User: What is the target?

Advisor: It is a bacterial PIN domain-containing protein, possibly one domain of a larger whole, and the binder is a nanobody.

User: Here are the starting sequences.

Target: MRYLLDTHAILWWRQDDPRLPHRIDALLQSTENEILFSQVSLWEIAIKRSLGKLKLEGSLEEFVDGLRNEQGFVMLPLDVSHFTRLETLPYHHGDPFDRLLIAQAMEIGAIAVTDDAAWKKYRVKTRW

Nanobody: EVQLVESGGGLVQAGGSLRLSCVASGITIRNGILAWYRQPPGNERDWVATIWGSATRYADSVKGRFTVSRDNAKNTLYLQMNSLEPEDTATYYCWDRLYEIWGQGTLVTVSS

The predicted pose of the binder on its target:
């Protein structure tokens, strides 16, 4: 199964945060699953760090290296097709980070790992 | 401390207008992604409008009737609500996406 993490799921996984459900923790550890994290989430993380809202140990590079090399997660880059899908995505909310993540999940057929009910207004499968 | 405080709610007859304000403190709203949400009685919180830079977006239910704007000098977000309908009755909340902070809400009641 192919899964795309929302930004909070990435952070809670990396921090071993108890807000991440045990069933999601198991899902992310399974070798049967391809786990993706988006460059959109990296953009959001960078902004929140610059505002002092989010603290990470070490650099953003080290954080990304940990996800890719220690956890085996795959970084999903932005592609033109994600933006063309975004152009036709209905507005069920105005959150620009989530709207682009939704467009990516739709474009690649991934299941979104998120607890945000707003995603259910789109044609994207979610798991939490 | 970052805080958002809404005001301007009240009772209004259908067809009337109200202007809601959201004053921010502890942050500047100039570069923010700011939104209005509303929660009708007994229902979930629904998105109303977002402003980011000069870009504005609206839920279909309010498009053409509501206008979101901001005054950077007053650090204040506004929602101009025209042609109000009873279905617009809700507690209105302002939201800062980047700080993930809600205001306490202001009640709007539209009577028929």
């Amino acid at each position: 199964m192919r899964y795309l993490l929302d930004t909070h799921a990435i952070l809670w996984w990396r921090q071993d945060d108890p807000r991440l459900p045990h069933r999601i923790d198991a899902l992310l550890q399974s070798t049967e699953n391809e786990i993706l994290f988006s460059q959109v989430s990296l953009w959001e993380i960078a902004i929140k760090r610059s505002l002092g809202k989010l603290k990470l140990e070490g650099s953003l590079e080290e954080f990304v290296d940990g996800l890719r090399n220690e956890q085996g997660f795959v970084m999903l880059p932005l592609d033109v097709s994600h933006f063309t899908r975004l152009e036709t995505l209905p507005y069920h909310h105005g959150d620009p980070f989530d709207r682009l993540l939704i467009a990516q999940a739709m474009e690649i057929g991934a299941i979104a790992v998120t607890d945000d009910a707003a995603w259910k207004k789109y044609r994207v499968k979610t798991r939490w | 401390e970052v805080q958002l405080v809404e005001s301007g709610g009240g009772l209004v007859q259908a067809g009337g207008s109200l202007r809601l304000s959201c004053v921010a403190s502890g942050i500047t709203i100039r570069n923010g992604i700011l939104a209005w949400y509303r929660q009708p009685p007994g229902n979930e919180r629904d998105w109303v409008a977002t402003i980011w830079g000069s870009a504005t977006r609206y839920a279909d239910s309010v498009k053409g009737r509501f206008t979101v704007s901001r005054d950077n000098a007053k650090n204040t977000l506004y929602l101009q609500m025209n042609s109000l309908e009873p279905e617009d009755t809700a507690t209105y909340y302002c939201w800062d996406r980047l700080y993930e902070i809600w205001g306490q809400g202001t009640l709007v009641t539209v009577s028929s």

Where does the nanobody sit?

Advisor: It covers a helical face of the target bearing W43, E44, I47, K48 and L51, along with nearby H8 and K53 and the stretch from Y91 to D98. Numbering is sequential along each chain, with no antibody scheme. All structures and binding effects here are computed rather than measured, and may be mistaken. Each mutant is built on and compared with the template, the best design so far.

User: Could R97Y cost the binder some of its grip on the target?

Advisor: Yes, the predicted grip loosens greatly. In CDR3, the binder's R97 forms salt bridges with the target's E44, D95 and D98 and rests against F97. With tyrosine, no reliable pose emerges, probably because a neutral ring cannot pair with that acidic cluster.

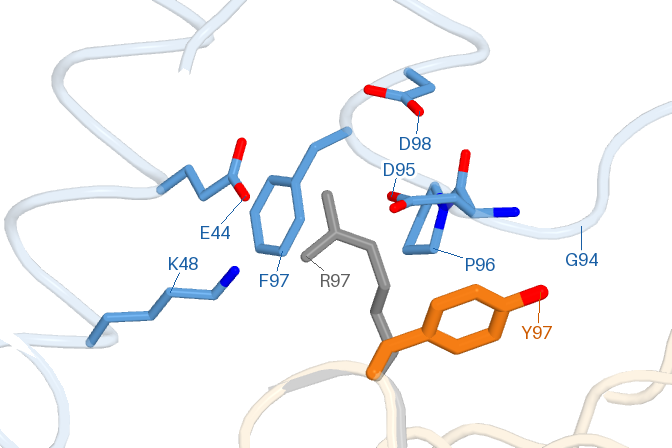
R97Y is shown with the old side chain in gray, the new one in orange, and target residues including E44, D95 and D98 in blue. Only one of the repeated predictions is pictured each time, with dashes for its possible hydrogen bonds; some don't hold up in repeat predictions, and the text doesn't count them.

User: How would you characterise the impact of I33V+Y99L on the bound state?

Advisor: The modelled bound state is destabilised. In CDR1, I33 touches the target's P96 and F97, while the shorter valine reaches only P96. In CDR3, L99 keeps tyrosine's contact with target L51 and its backbone hydrogen bond to K53. The lost F97 contact is a plausible cause, though neither mutation is tested alone.

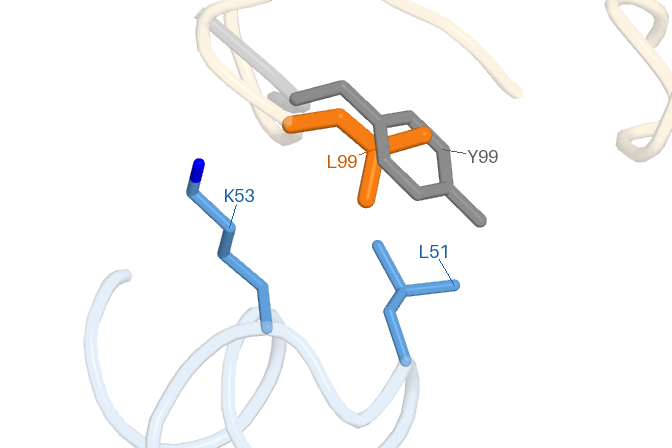
Y99L is shown beside target L51 and K53.

User: In the computational model, does R57W+R97K tighten or loosen the complex?

Advisor: It tightens the modelled complex, and this mutant becomes the template. In CDR2, W57 gives up arginine's hydrogen bond to target Y91 but lies across Y91, G94 and P96 and hydrogen-bonds to the G94 backbone, as binder T50 now does too. K97 keeps the salt bridges to target E44 and D95, losing the one to D98. Tryptophan's broad ring may suit this loop, but the credit belongs to the pair.

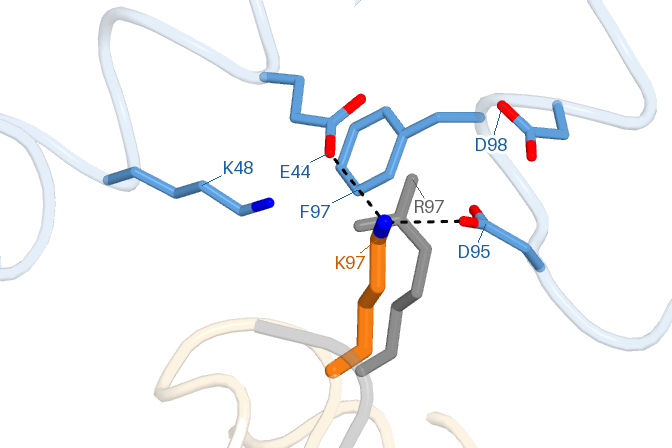
R97K is shown with target E44, K48, D95, F97 and D98.

User: Is I33Y+W52Y something I'd regret ordering, binding-wise?

Advisor: Probably, since predicted binding gets much worse. In the template, I33 meets the target's P96 and F97, and W52 in CDR2 meets W43 and P96. The mutant has no dependable placement. The tyrosines may fit this nonpolar patch poorly, though either could be responsible.

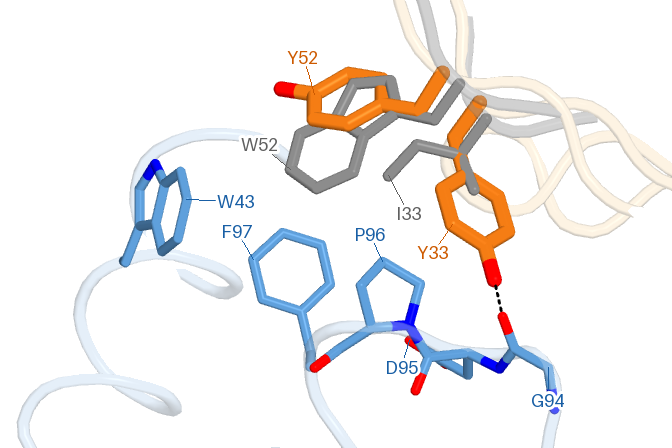
I33Y+W52Y is shown near target W43, P96 and F97.

User: Is the T50Q+Y58F mutant worse at binding than the template?

Advisor: Yes, it is predicted to be far worse. In CDR2, Q50 keeps threonine's hydrogen bond to the target's G94 backbone and presses against that residue, while F58 loses tyrosine's faint contact with Y91. Binder W57 gains a hydrogen bond to Y91 but loses its hold on G94 and P96, suggesting that the longer glutamine crowds it out.

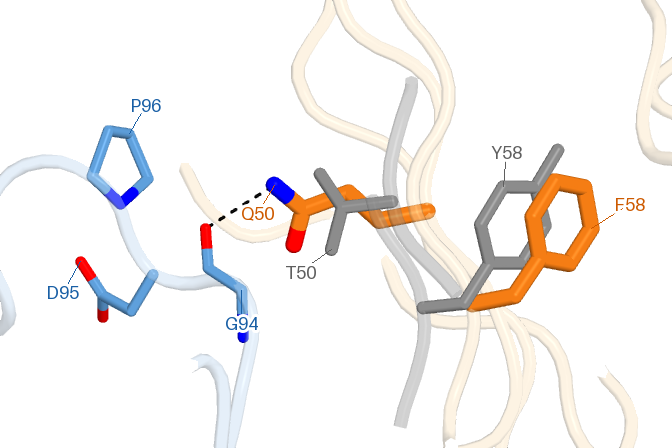
T50Q+Y58F is shown with target G94, D95 and P96.

User: Could Y99D weaken the binder's grip?

Advisor: No, the predicted grip tightens, so Y99D joins the template. Tyrosine touches target L51 and bonds to K53 through a backbone hydrogen bond, whereas aspartate nestles against K53 and forms a salt bridge. Binder L98 gains contact with target K48 and K53 while leaving F97, and binder E100 lies less snugly against K48. The new charge pair probably outweighs those losses.

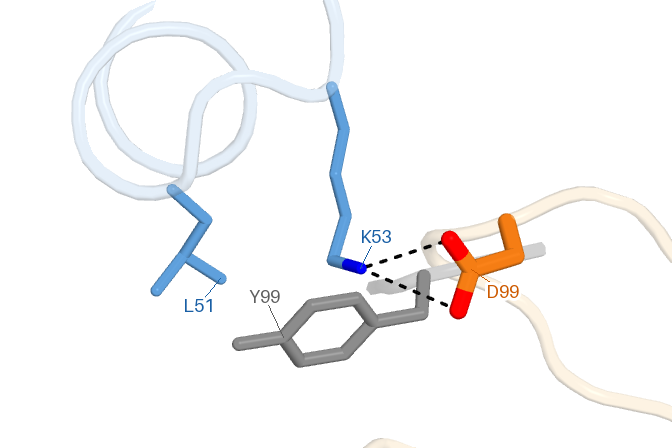
Y99D is shown beside target L51 and K53.

User: What does D99E do to the bound state?

Advisor: It destabilises it in the prediction. Glutamate keeps the contact and salt bridge with target K53, but binder L98 no longer touches that lysine. Charge alone seems insufficient, and the extra methylene may upset the local fit.

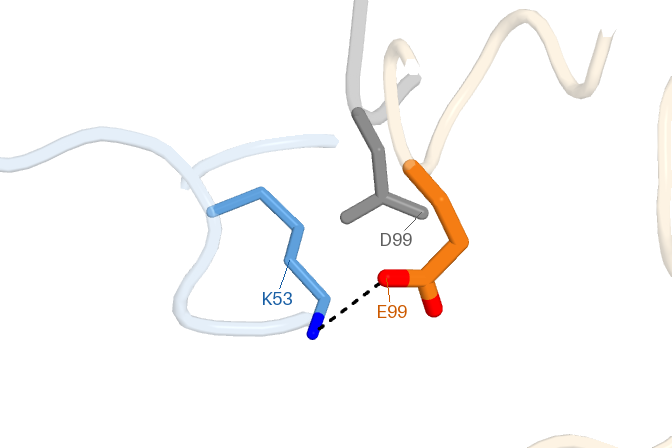
D99E is shown with target K53.

User: Does K97N+L98D tighten or loosen the modelled complex?

Advisor: It loosens it greatly. N97 loses lysine's salt bridges to target E44 and D95 and only grazes K48 and D95. Binder D98 touches target L51 and K53 but gives up leucine's contacts with I47 and K48, and W57 slips off G94. Losing both a positive charge and a nonpolar side chain probably hurts, though this mutant cannot separate the effects.

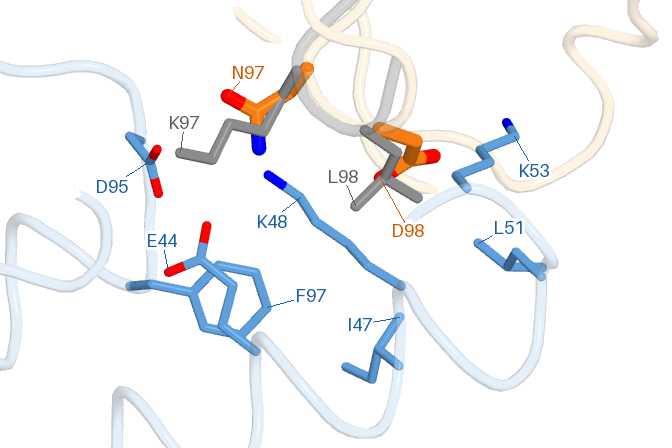
K97N+L98D is shown among target E44, I47, K48, L51, K53, D95 and F97.

User: Would I regret ordering I27K+D99Q?

Advisor: Probably, as predicted binding gets worse. Position 27 in CDR1 merely brushes the target, at K53 before and L51 after. Q99 still touches K53 but cannot form a salt bridge, which is a likely cost. Binder L98 shifts from target K48 and K53 to F97, and E100 gains packing against K48 but loses its hydrogen bond to H8.

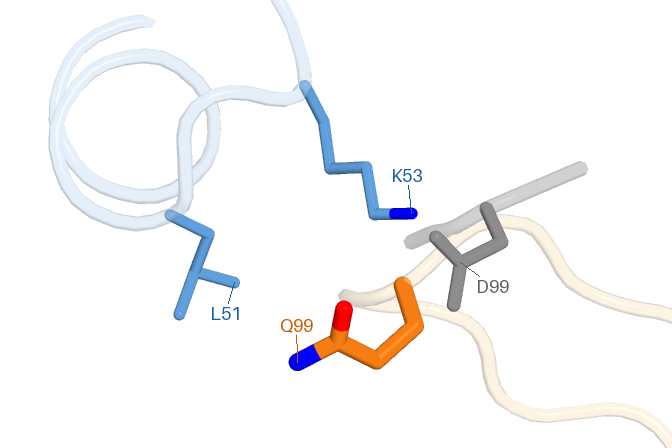
D99Q is shown near target L51 and K53.

User: Does T50I+L98F bind worse than the template?

Advisor: Yes, it is expected to. I50 touches target G94 but lacks the hydroxyl that bonds to its backbone. F98 keeps leucine's contacts with I47 and K48 and trades K53 for L51 and F97, which binder W52 now also reaches. However, W57 loses G94 and P96, as it does in the Q50 mutant. Replacing T50 may therefore disturb W57, though the phenylalanine could contribute.

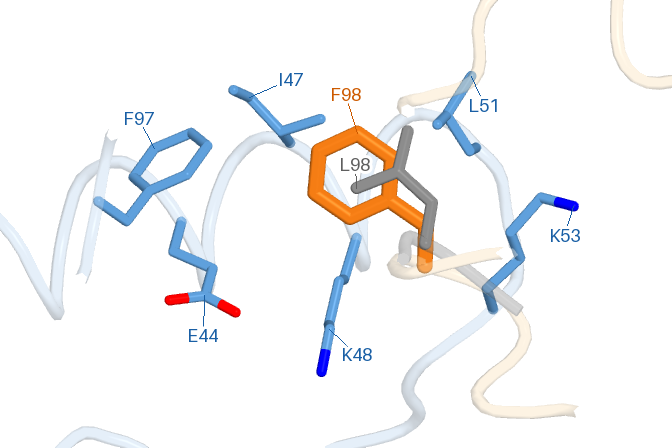
L98F is shown with target residues including I47, K48, L51 and F97.

User: Could A59K+D99Y cost the binder some grip?

Advisor: Yes, the computed grip loosens. In CDR2, A59 skims target Y91, while K59 sits near the like charge of target K121. Y99 trades the K53 salt bridge for its earlier backbone hydrogen bond and L51 contact, and binder L98 moves from K48 and K53 to L51. Undoing Y99D probably explains the decline, perhaps with added repulsion from the lysine.

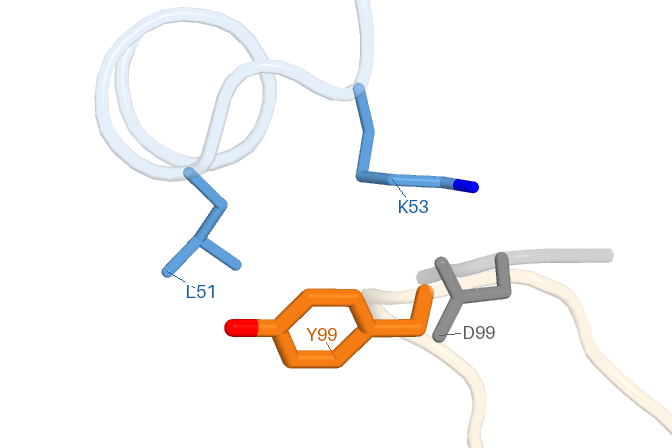
D99Y is shown beside target L51 and K53.

User: How does I27A+K97I affect the bound state?

Advisor: The predicted bound state is destabilised. A27, like isoleucine before it, only grazes target K53. I97 still touches D95 but loses F97 and the salt bridges to E44 and D95, although binder L98 picks up F97. The missing positive charge is the likelier cause.

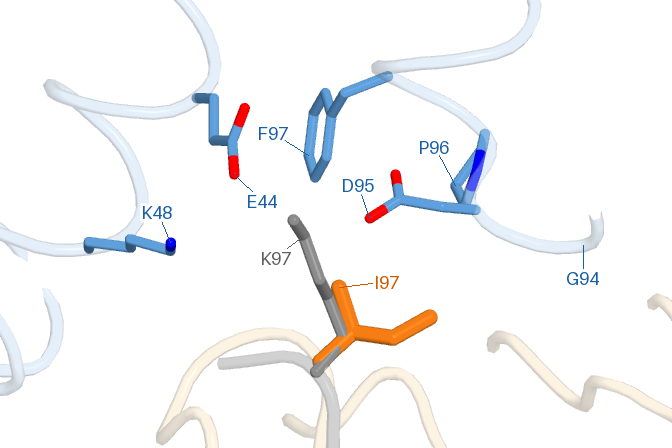
K97I is shown with target residues including E44, D95 and F97.

User: In the model, does R30E+Y58V tighten or loosen the complex?

Advisor: It tightens the predicted complex, and both mutations enter the template. Position 30 in CDR1 makes no lasting target contact with either side chain, and V58 skims target Y91 just as tyrosine does. The gain appears at binder framework residue D60, which now lies against Y91 and hydrogen-bonds to its backbone. The smaller valine may let this segment settle closer, but the mutated residues' own contacts do not explain the result.

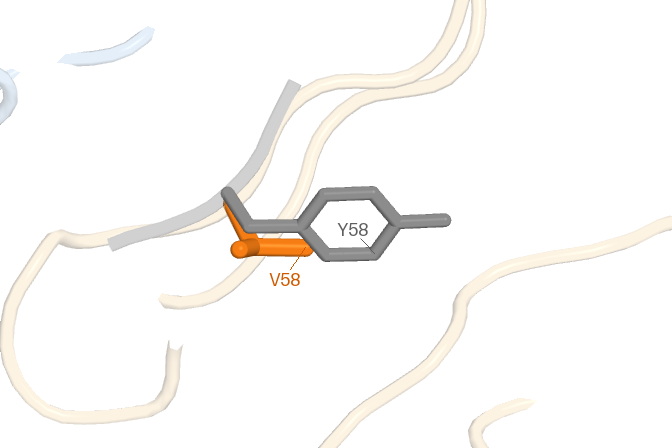
Y58V is shown, with no target residue close enough to be drawn.

User: Is E100D an order I'd regret?

Advisor: Probably, because predicted binding gets much worse. In CDR3, E100 rests against target H8, hydrogen-bonds to it and forms a salt bridge with K48. Aspartate holds no stable contact with the target. It has the same charge but is apparently too short to reach these partners.

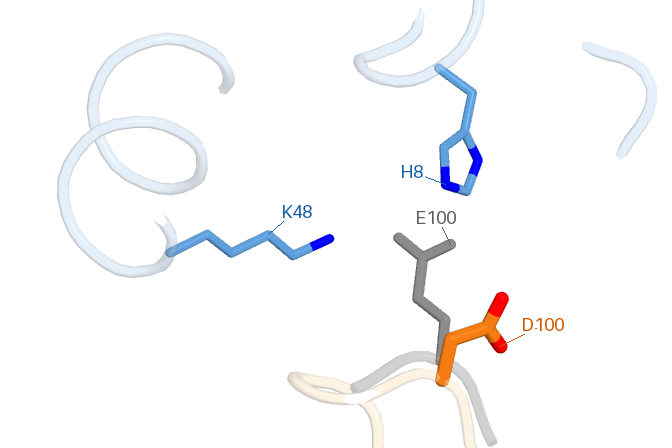
E100D is shown with target H8 and K48.

User: Is the D99N mutant a worse binder than the template?

Advisor: Yes, it is predicted to be worse. Asparagine stays against target K53, but a hydrogen bond replaces the salt bridge, and binder L98 loses contact with K53. Since asparagine is about the size of aspartate, this result and D99E together suggest that both charge and length matter.

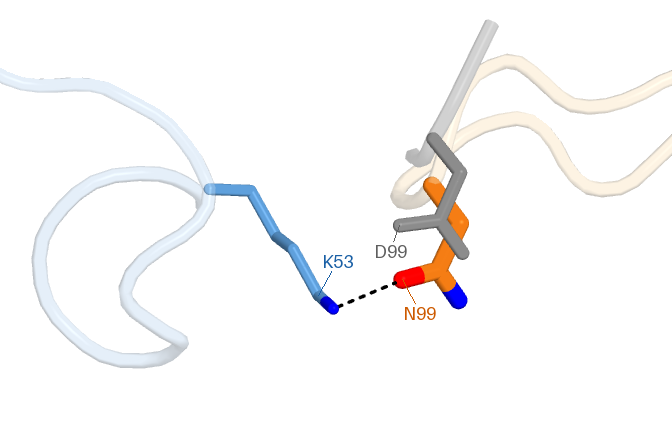
D99N is shown with target K53.

User: Could K97N alone cost the binder some of its grip?

Advisor: Yes, the predicted grip loosens sharply. Lysine's salt bridges to target E44 and D95 and its contact with F97 give way to just a hydrogen bond to D95. This mutation is thus damaging without L98D, probably because a short, neutral amide cannot satisfy the acidic cluster.

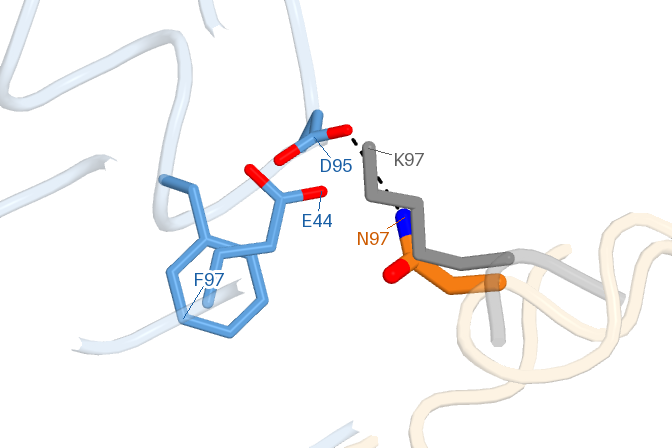
K97N is shown with target E44, D95 and F97.

User: Which design comes out best?

Advisor: It is the one carrying R30E+R57W+Y58V+R97K+Y99D, which is predicted to bind far better than the start and has a confidently modelled interface.

Final nanobody: EVQLVESGGGLVQAGGSLRLSCVASGITIENGILAWYRQPPGNERDWVATIWGSATWVADSVKGRFTVSRDNAKNTLYLQMNSLEPEDTATYYCWDKLDEIWGQGTLVTVSS

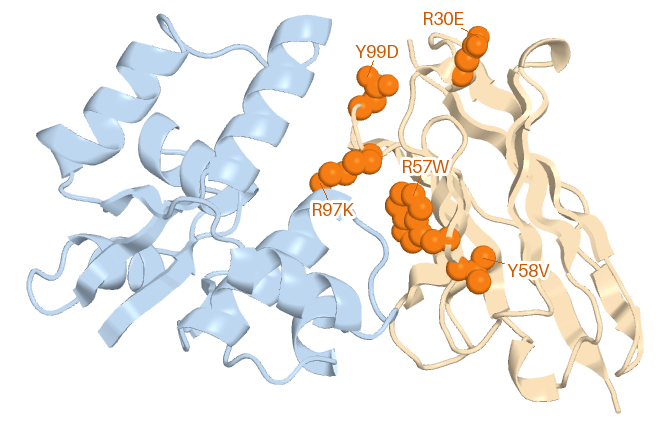
The whole final complex is shown with the target in pale blue, the binder in pale orange, and the side chains that differ from the start as orange spheres.

User: So what does this target want from a binder?

Advisor: The predictions favor a CDR3 whose side chains match the target in charge and reach. That means a long, positive residue at binder position 97 for target E44 and D95, a short aspartate at 99 for K53, and a longer glutamate at 100 for H8 and K48. Between them, L98 supplies nonpolar contact with I47 and the lysines.

Along the target's Y91 to F97 stretch, they favor small, hydroxyl-bearing T50 beside W57, both bonded to the G94 backbone, with hydrophobic I33 and W52 around P96. This evidence is less direct, as those mutations come in pairs. The binder's framework also contributes, with W47 against target Y91 to G94, D60 on the Y91 backbone, and D46 in a salt bridge with K121.

The predictions argue against neutralising 97 or 99, lengthening 99 and shortening 100. More tentatively, they disfavor replacing T50, shrinking I33, putting tyrosines at both 33 and 52, and placing a positive charge near the target's K121.